# Exploring nanobody substitutions against an SH3b domain-containing protein

The target is an SH3b domain-containing protein from Alphaproteobacteria: MQSLPLACLLATTVGIPFASAQQIVVPSNRTTEVETGCLVRGLDPNGDGFLALRSGPGTGYPQIGSLRNGDAAYIKAPPKERWLYVENGAINGRETTFRGWIYDAWCEFYP

The starting nanobody, numbered sequentially along its chain: QVKLQESGGGLVQPGESLTLSCAVSVRDFSDYLLGWYRQAPGKQREMVASISTLGLLVYLDSVKGRFTVSRDNTKNTVKLQMNSLKPEDTAIYYCNARRWTRNSVDNYWGQGTQVTVSS

In silico complex, binder last:
Amino acid sequence: MQSLPLACLLATTVGIPFASAQQIVVPSNRTTEVETGCLVRGLDPNGDGFLALRSGPGTGYPQIGSLRNGDAAYIKAPPKERWLYVENGAINGRETTFRGWIYDAWCEFYP
Amino acid sequence: QVKLQESGGGLVQPGESLTLSCAVSVRDFSDYLLGWYRQAPGKQREMVASISTLGLLVYLDSVKGRFTVSRDNTKNTVKLQMNSLKPEDTAIYYCNARRWTRNSVDNYWGQGTQVTVSS
């Protein structure tokens, strides 16, 4: 039954799910009025060593990226239960475009 | 009520020094990001110097090497040592204290102190 497996495989592989854009929660109080950043510090260098960037304010939201010690993110809203909405920052010392939510436990706040 | 009280402003000649001080009446002073901002007439307020809870120092490029920010967590004070003052340093200088909490940001400002460097 050679044609059936081949036809089934072609039909199923054409159906690679179109990755829907992750729906990022954007807070209604988003602003640039507070010029504060999160410098990521305090992650265990001998552990996983990353801070999850999530699509929303909570561990129930999917991870869409990560930050590491020395990376920075620009905070664009007041916190929601220690979750920070961020837009853009620096990863590996380079300005990088991204947005999402991070937990504040590994933030050194600046300017 | 939280109060930030600046002192040490005044009129000086170019090249002279001033020390600004800010007394900050908060509990848990060591949890605050502290900074100095300035505003000249007709200009936007700008950050001059900040010192974080972990001692990260940030300076405006035009003041690097001339200004030094410091904090004393036992006296609840933040200071700005201003050396080699220039006429372009003329502004009202404001103390700022920020703390990120679980559901809010504490963001407190002083009333400002005038610094005038004559030309």

All structures and binding changes here are computational predictions, not measurements.

## 1. L54G

Problem: How does predicted binding shift, if at all, with L54G in CDR2?

Solution: It shifts sharply upward. The leucine rests against target E108, whereas glycine only grazes it. A greasy side chain may be a poor neighbor for that acidic group, or glycine may let the loop relax. This variant becomes the parent sequence.

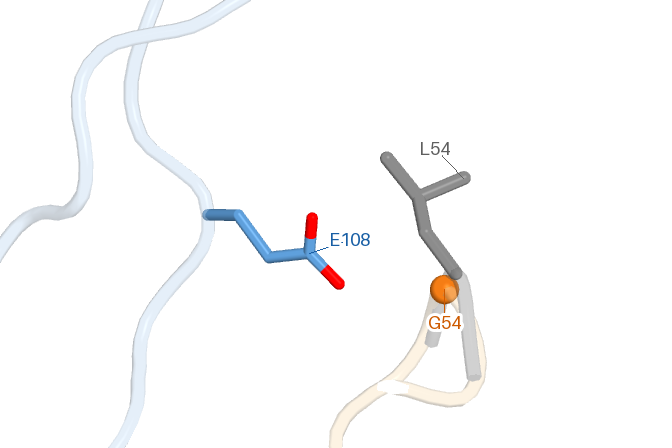
L54G beside target E108, with the old side chain in gray, the new residue in orange and target residues in blue. The close-ups each come from a single predicted structure, whose polar contacts are dashed; the text goes by what most predictions agree on, which may be fewer bonds.

## 2. T53R, G54S and V58F

Problem: What would you expect T53R, G54S and V58F, all in CDR2, to do to binding strength?

Solution: Probably strengthen it. Where threonine makes no lasting contact, R53 hydrogen-bonds to the backbone of target C107, lies against target F109 and uses its own backbone to bond with target E108. The small, polar S54 hydrogen-bonds to target R41 and E108. F58 keeps valine's contact with target P111 and reaches Y110, while binder L56 now leans on target R41 and E108.

CDR2 appears to fit the target's strands more closely, though no single substitution can claim the gain. All three enter the parent sequence.

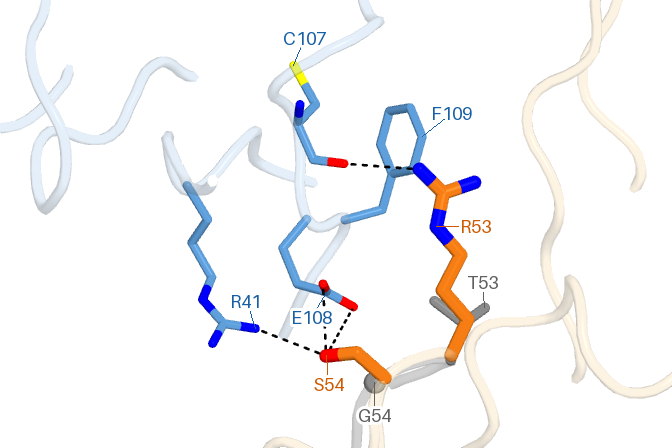
G54S and T53R with target R41, C107, E108 and F109.

## 3. L33F

Problem: Is predicted binding preserved, improved or reduced following L33F in CDR1?

Solution: Greatly reduced. Leucine nestles against target F109 and Y110, but with phenylalanine no reliable complex emerges. Both are hydrophobic, so the larger, rigid ring may simply not fit. L33 stays.

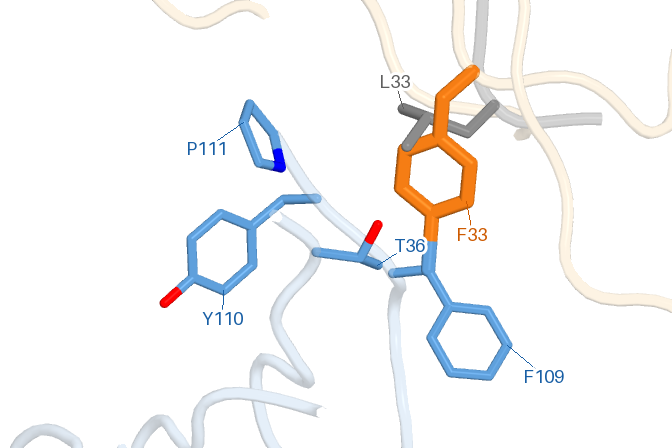
L33F with target T36, F109, Y110 and P111.

## 4. S52H, R102Y and S104V

Problem: S52H in CDR2, with R102Y and S104V in CDR3, would impair recognition of the target. True?

Solution: True, predicted recognition suffers badly. In the parent sequence, S52 hydrogen-bonds to target E108, and S104 only brushes target P79. R102 forms a salt bridge with target E81 and pairs backbone to backbone with E81 and R82.

The variant has no dependable placement. Histidine could crowd E108 and tyrosine lacks arginine's charge, but these effects cannot be separated. None is kept.

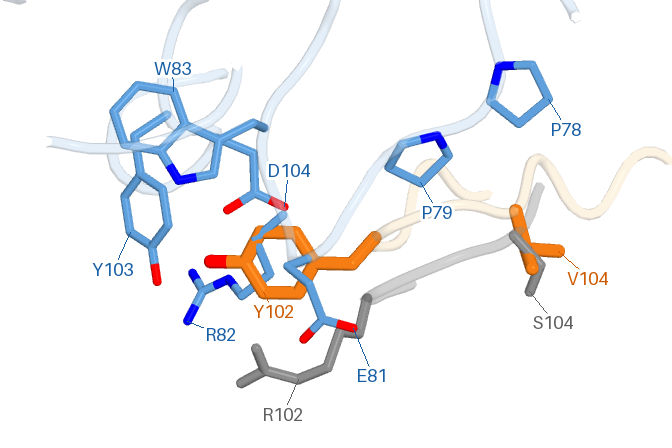
R102Y and S104V overlaid on the parent's pose, near target P79, E81 and R82.

## 5. L33Q, R53Y and R102N

Problem: Can L33Q, R53Y and R102N, one in each CDR, be regarded as beneficial for engaging the target?

Solution: No, they are predicted to be highly detrimental. Glutamine puts a polar group where leucine meets target F109 and Y110. Tyrosine replaces the arginine that bonds to target C107, and asparagine cannot form a salt bridge with target E81. Any of these could explain why the binding mode becomes uncertain. The parent sequence stands.

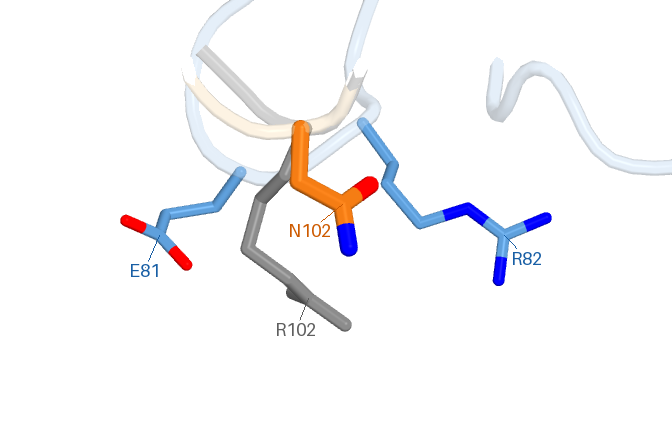
R102N overlaid on the parent's pose, beside target E81 and R82.

## 6. L56P

Problem: Which way, if any, does L56P in CDR2 move predicted binding?

Solution: Steeply downward. Leucine lies across target R41 and E108, while the proline variant finds no convincing position. Proline has less reach and restricts the backbone, which may distort the loop carrying binder residues 52 to 54. L56 is retained.

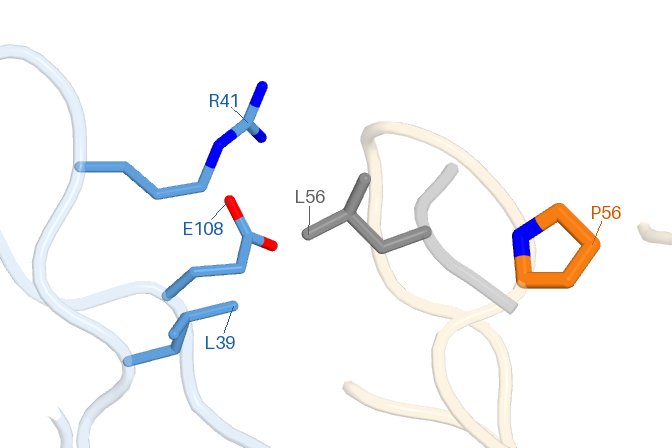
L56P overlaid on the parent's pose, with target L39, R41 and E108.

## 7. F58W

Problem: What should we expect F58W in CDR2 to do to binding strength?

Solution: Probably next to nothing. Tryptophan covers target Y110 and P111, as phenylalanine does. Binder L56 gains contact with Y110, and the backbone of binder L57 hydrogen-bonds to it. However, binder L33 loses target F109 and Y110, and R53 loses its backbone bond to target E108. The bigger ring seems to trade some contacts for others, and F58 stays.

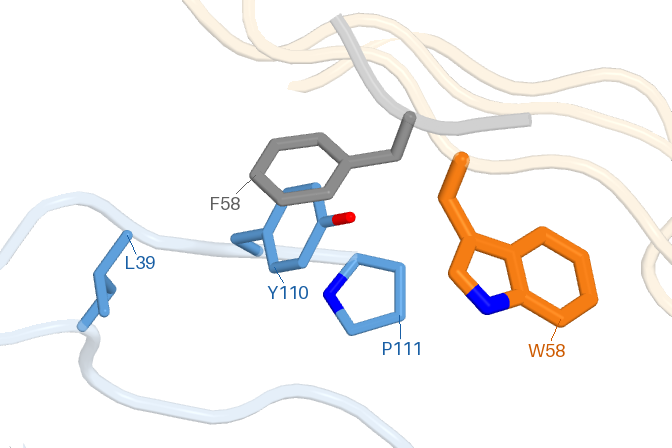
F58W with target L39, Y110 and P111.

## 8. R53F

Problem: Does R53F in CDR2 preserve, improve or reduce predicted binding?

Solution: It reduces it severely, leaving no trustworthy complex. Arginine offers both a long stem to lie against target F109 and a polar tip that can bond to the backbone of target C107. Phenylalanine could supply the packing but has no such tip, suggesting that hydrophobic contact is not enough. R53 remains.

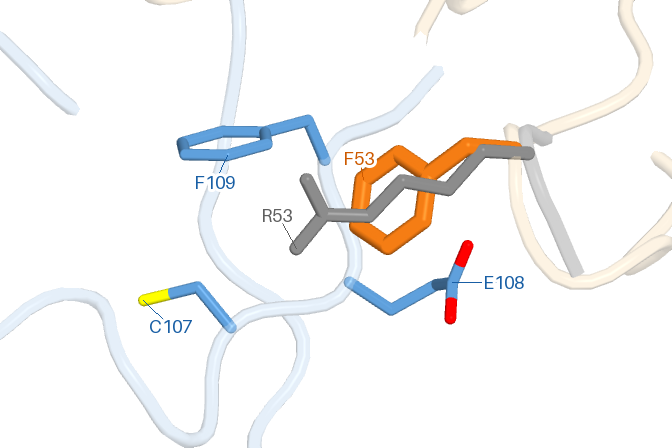
R53F overlaid on the parent's pose, with target C107, E108 and F109.

## 9. S104D

Problem: S104D in CDR3 would impair recognition of the target. True?

Solution: Not true; predicted recognition stays about level. Serine and aspartate both just skim target P79, so the added charge presumably sits too far out to matter. The parent sequence keeps serine.

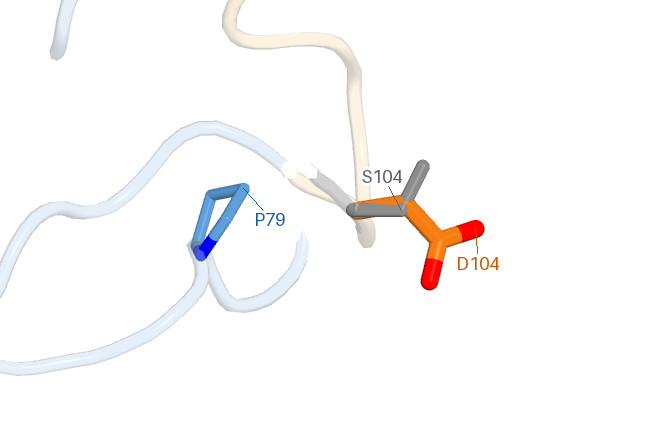
S104D beside target P79.

## 10. F58W, W100T and N103V

Problem: Is F58W in CDR2, combined with W100T and N103V in CDR3, beneficial for engagement?

Solution: No, the prediction is strongly unfavorable. In the parent sequence, W100 spans target V34, T36, P79 and F109, and N103 hydrogen-bonds to target E81. Threonine is too small to cover that patch, and valine's side chain cannot hydrogen-bond.

The variant's position is unresolved. Since F58W is tolerated alone, suspicion falls on the CDR3 pair. None is carried forward.

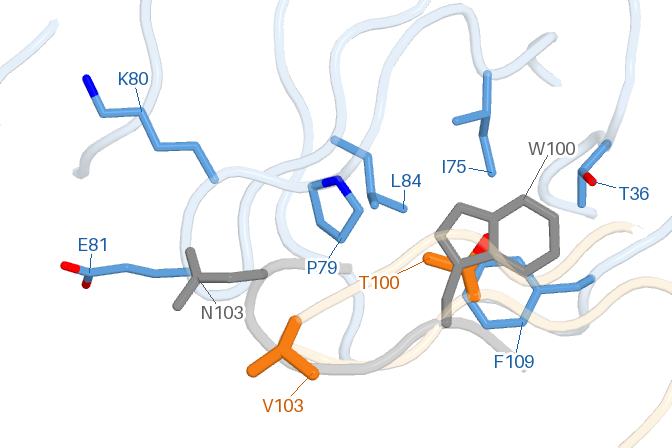
W100T and N103V with target T36, P79, E81 and F109.

## 11. N103D

Problem: Does predicted binding shift with N103D in CDR3?

Solution: Not appreciably. Aspartate keeps the hydrogen bond to the backbone of target E81 but gives up asparagine's other contacts with that residue. Binder R102 also loses its salt bridge to E81. Neighboring negative charges may repel, yet the small effect suggests that the backbone bonds matter more here. N103 stays.

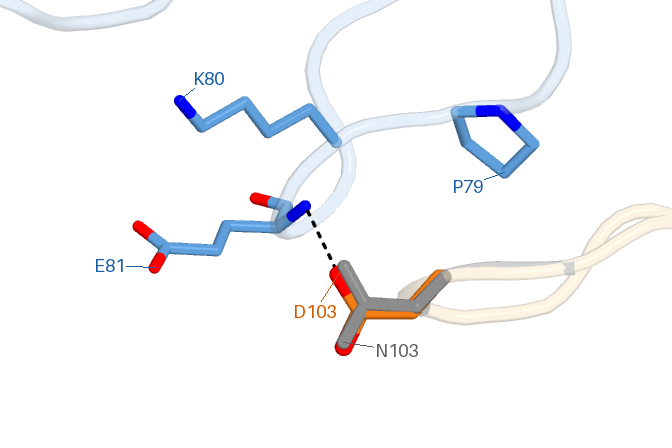
N103D with target P79, K80 and E81.

## 12. L33Y

Problem: What would you expect from L33Y in CDR1?

Solution: Probably much weaker binding. Leucine's contacts with target F109 and Y110 disappear, and tyrosine finds no consistent partner. Together with L33F, this suggests that an aromatic ring is the wrong shape for the spot. The substitution is dropped.

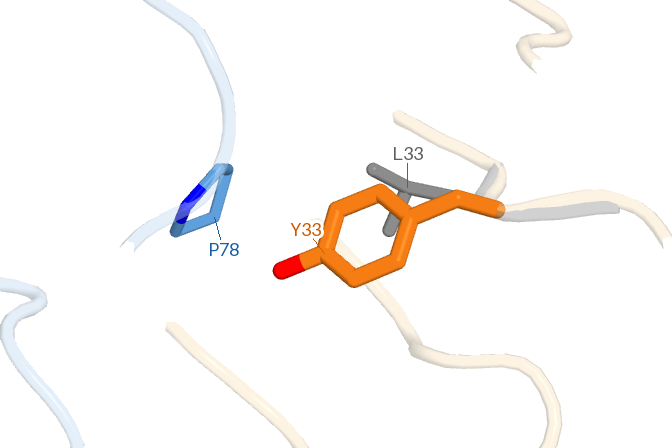
L33Y near target P78, with the parent binder overlaid on the variant's pose.

## 13. L56R, N103L and V105I

Problem: Is predicted binding preserved, improved or reduced by L56R in CDR2 plus N103L and V105I in CDR3?

Solution: Heavily reduced, with no clear docking arrangement. Arginine at 56 could pair with target E108 but would also face the like charge of target R41. Leucine at 103 removes a polar partner for target E81, and isoleucine adds bulk where valine meets target P78. Which matters most is unknown, and all three are discarded.

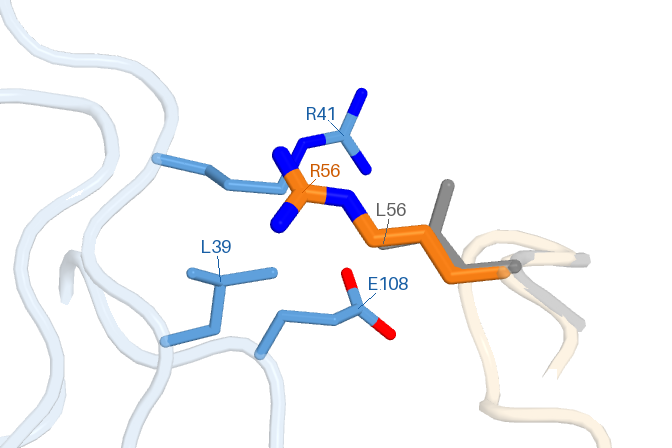
L56R overlaid on the parent's pose, with target L39, R41 and E108.

## 14. R53G

Problem: R53G in CDR2 would impair recognition. True?

Solution: True, and the predicted loss is large. Arginine's contacts with target C107 and F109 vanish, along with its backbone bond to target E108, which glycine hardly reaches. The arginine side chain apparently helps hold the loop's backbone in place too, and it stays.

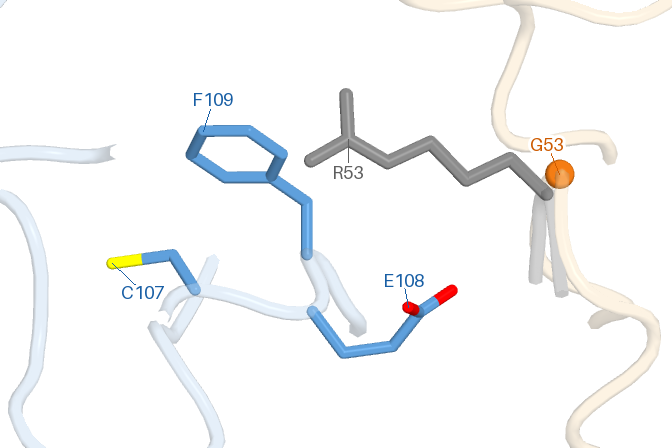
R53G with target C107, E108 and F109.

## 15. L56Q, R98E and S104F

Problem: Can L56Q in CDR2, with R98E and S104F in CDR3, be considered beneficial?

Solution: No, the combination is predicted to be very harmful, and no credible complex emerges. R98 hydrogen-bonds to target T36 and the backbone of E35, so glutamate would bring a negative charge near an acidic residue. Glutamine makes the contact with target R41 and E108 more polar, and phenylalanine adds bulk near target P79. The charge reversal is a plausible but unproven cause. The parent sequence is unchanged.

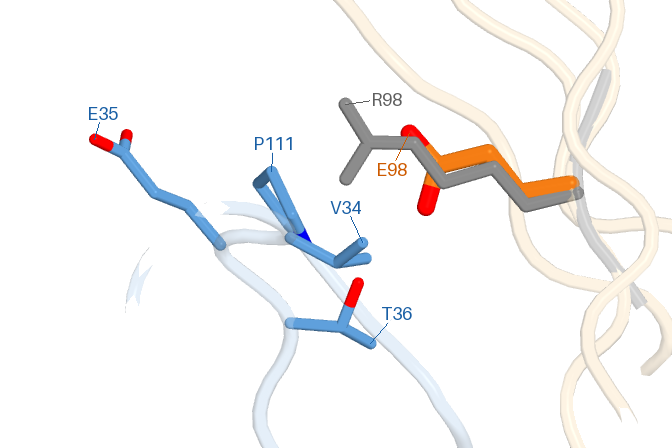
R98E overlaid on the parent's pose, with target V34, E35, T36 and P111.

## 16. N107H

Problem: How does N107H in CDR3 shift predicted binding, if at all?

Solution: It hardly shifts. Asparagine only grazes target V34, and histidine has no persistent contact. Binder R98 picks up a hydrogen bond to the backbone of target P111, without evident benefit. The position looks peripheral, and binder N107 is kept.

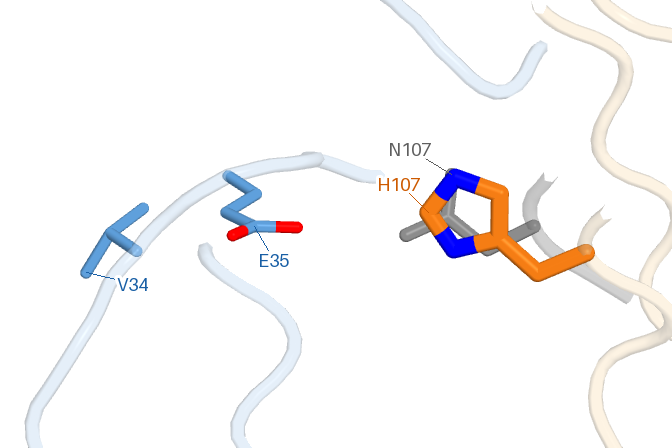
N107H near target V34 and E35.

## 17. S54M, F58V and S104M

Problem: What would you expect S54M and F58V in CDR2, with S104M in CDR3, to do to binding strength?

Solution: Probably weaken it greatly. M54 touches target E108 but loses serine's hydrogen bonds to it and to R41. V58 holds target P111 but no longer reaches Y110. Nearby, binder R53 loses its bonds to target C107 and E108, and L56 leaves target R41. M104, like serine, just skims target P79, so the CDR2 pair is the likelier cause. None is adopted.

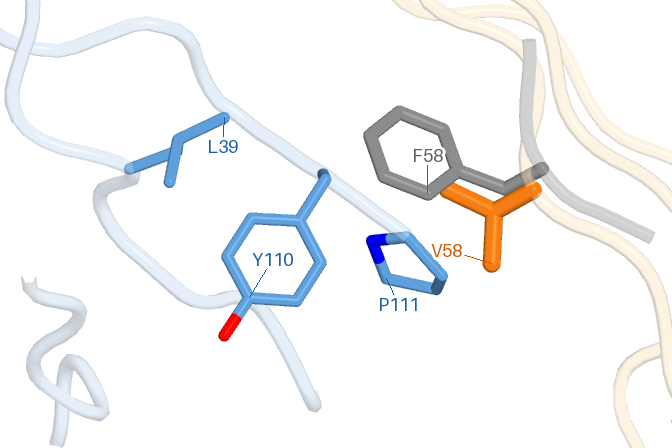
F58V with target L39, Y110 and P111.

## What this target wants from a binder

The best design is variant 2, which differs from the start by T53R, L54S and V58F. It has a confidently modelled interface and far better predicted binding.

Its sequence: QVKLQESGGGLVQPGESLTLSCAVSVRDFSDYLLGWYRQAPGKQREMVASISRSGLLFYLDSVKGRFTVSRDNTKNTVKLQMNSLKPEDTAIYYCNARRWTRNSVDNYWGQGTQVTVSS

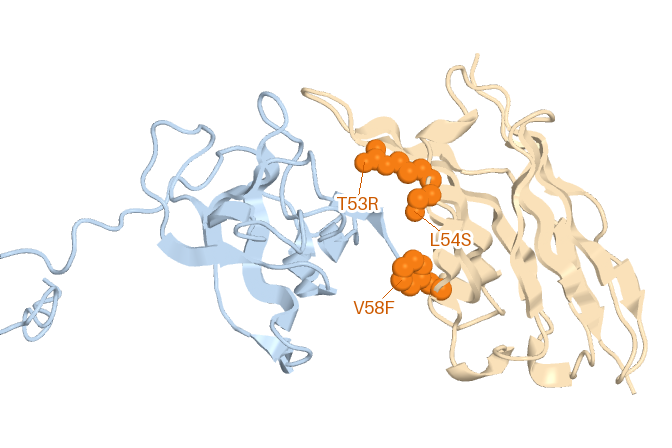
The final complex, with the target in pale blue, the binder in pale orange and side chains that differ from the start as orange spheres.

The predictions favor a CDR2 that hydrogen-bonds along the target strand at C107 and E108. Arginine suits binder position 53, and a small residue suits 54, where serine also reaches target R41. Binder S52 adds a bond to E108, with L56 packed alongside.

Around target F109, Y110 and P111, the predictions favor hydrophobic side chains of the right size: leucine at binder position 33, and phenylalanine or tryptophan at 58. Framework M47 and CDR2 S50 also meet P111.

In CDR3, W100 covers the patch between target V34 and F109, R98 bonds to target E35 and T36, and R102 and N103 hold the loop at target E81. These look worth keeping, although R98, W100 and R102 change only in combinations, and aspartate is tolerated at 103. Binder positions 104 and 107 appear to offer little.

The predictions argue against phenylalanine or tyrosine at binder position 33, phenylalanine or glycine at 53, proline at 56, and probably any long hydrophobic side chain at 54.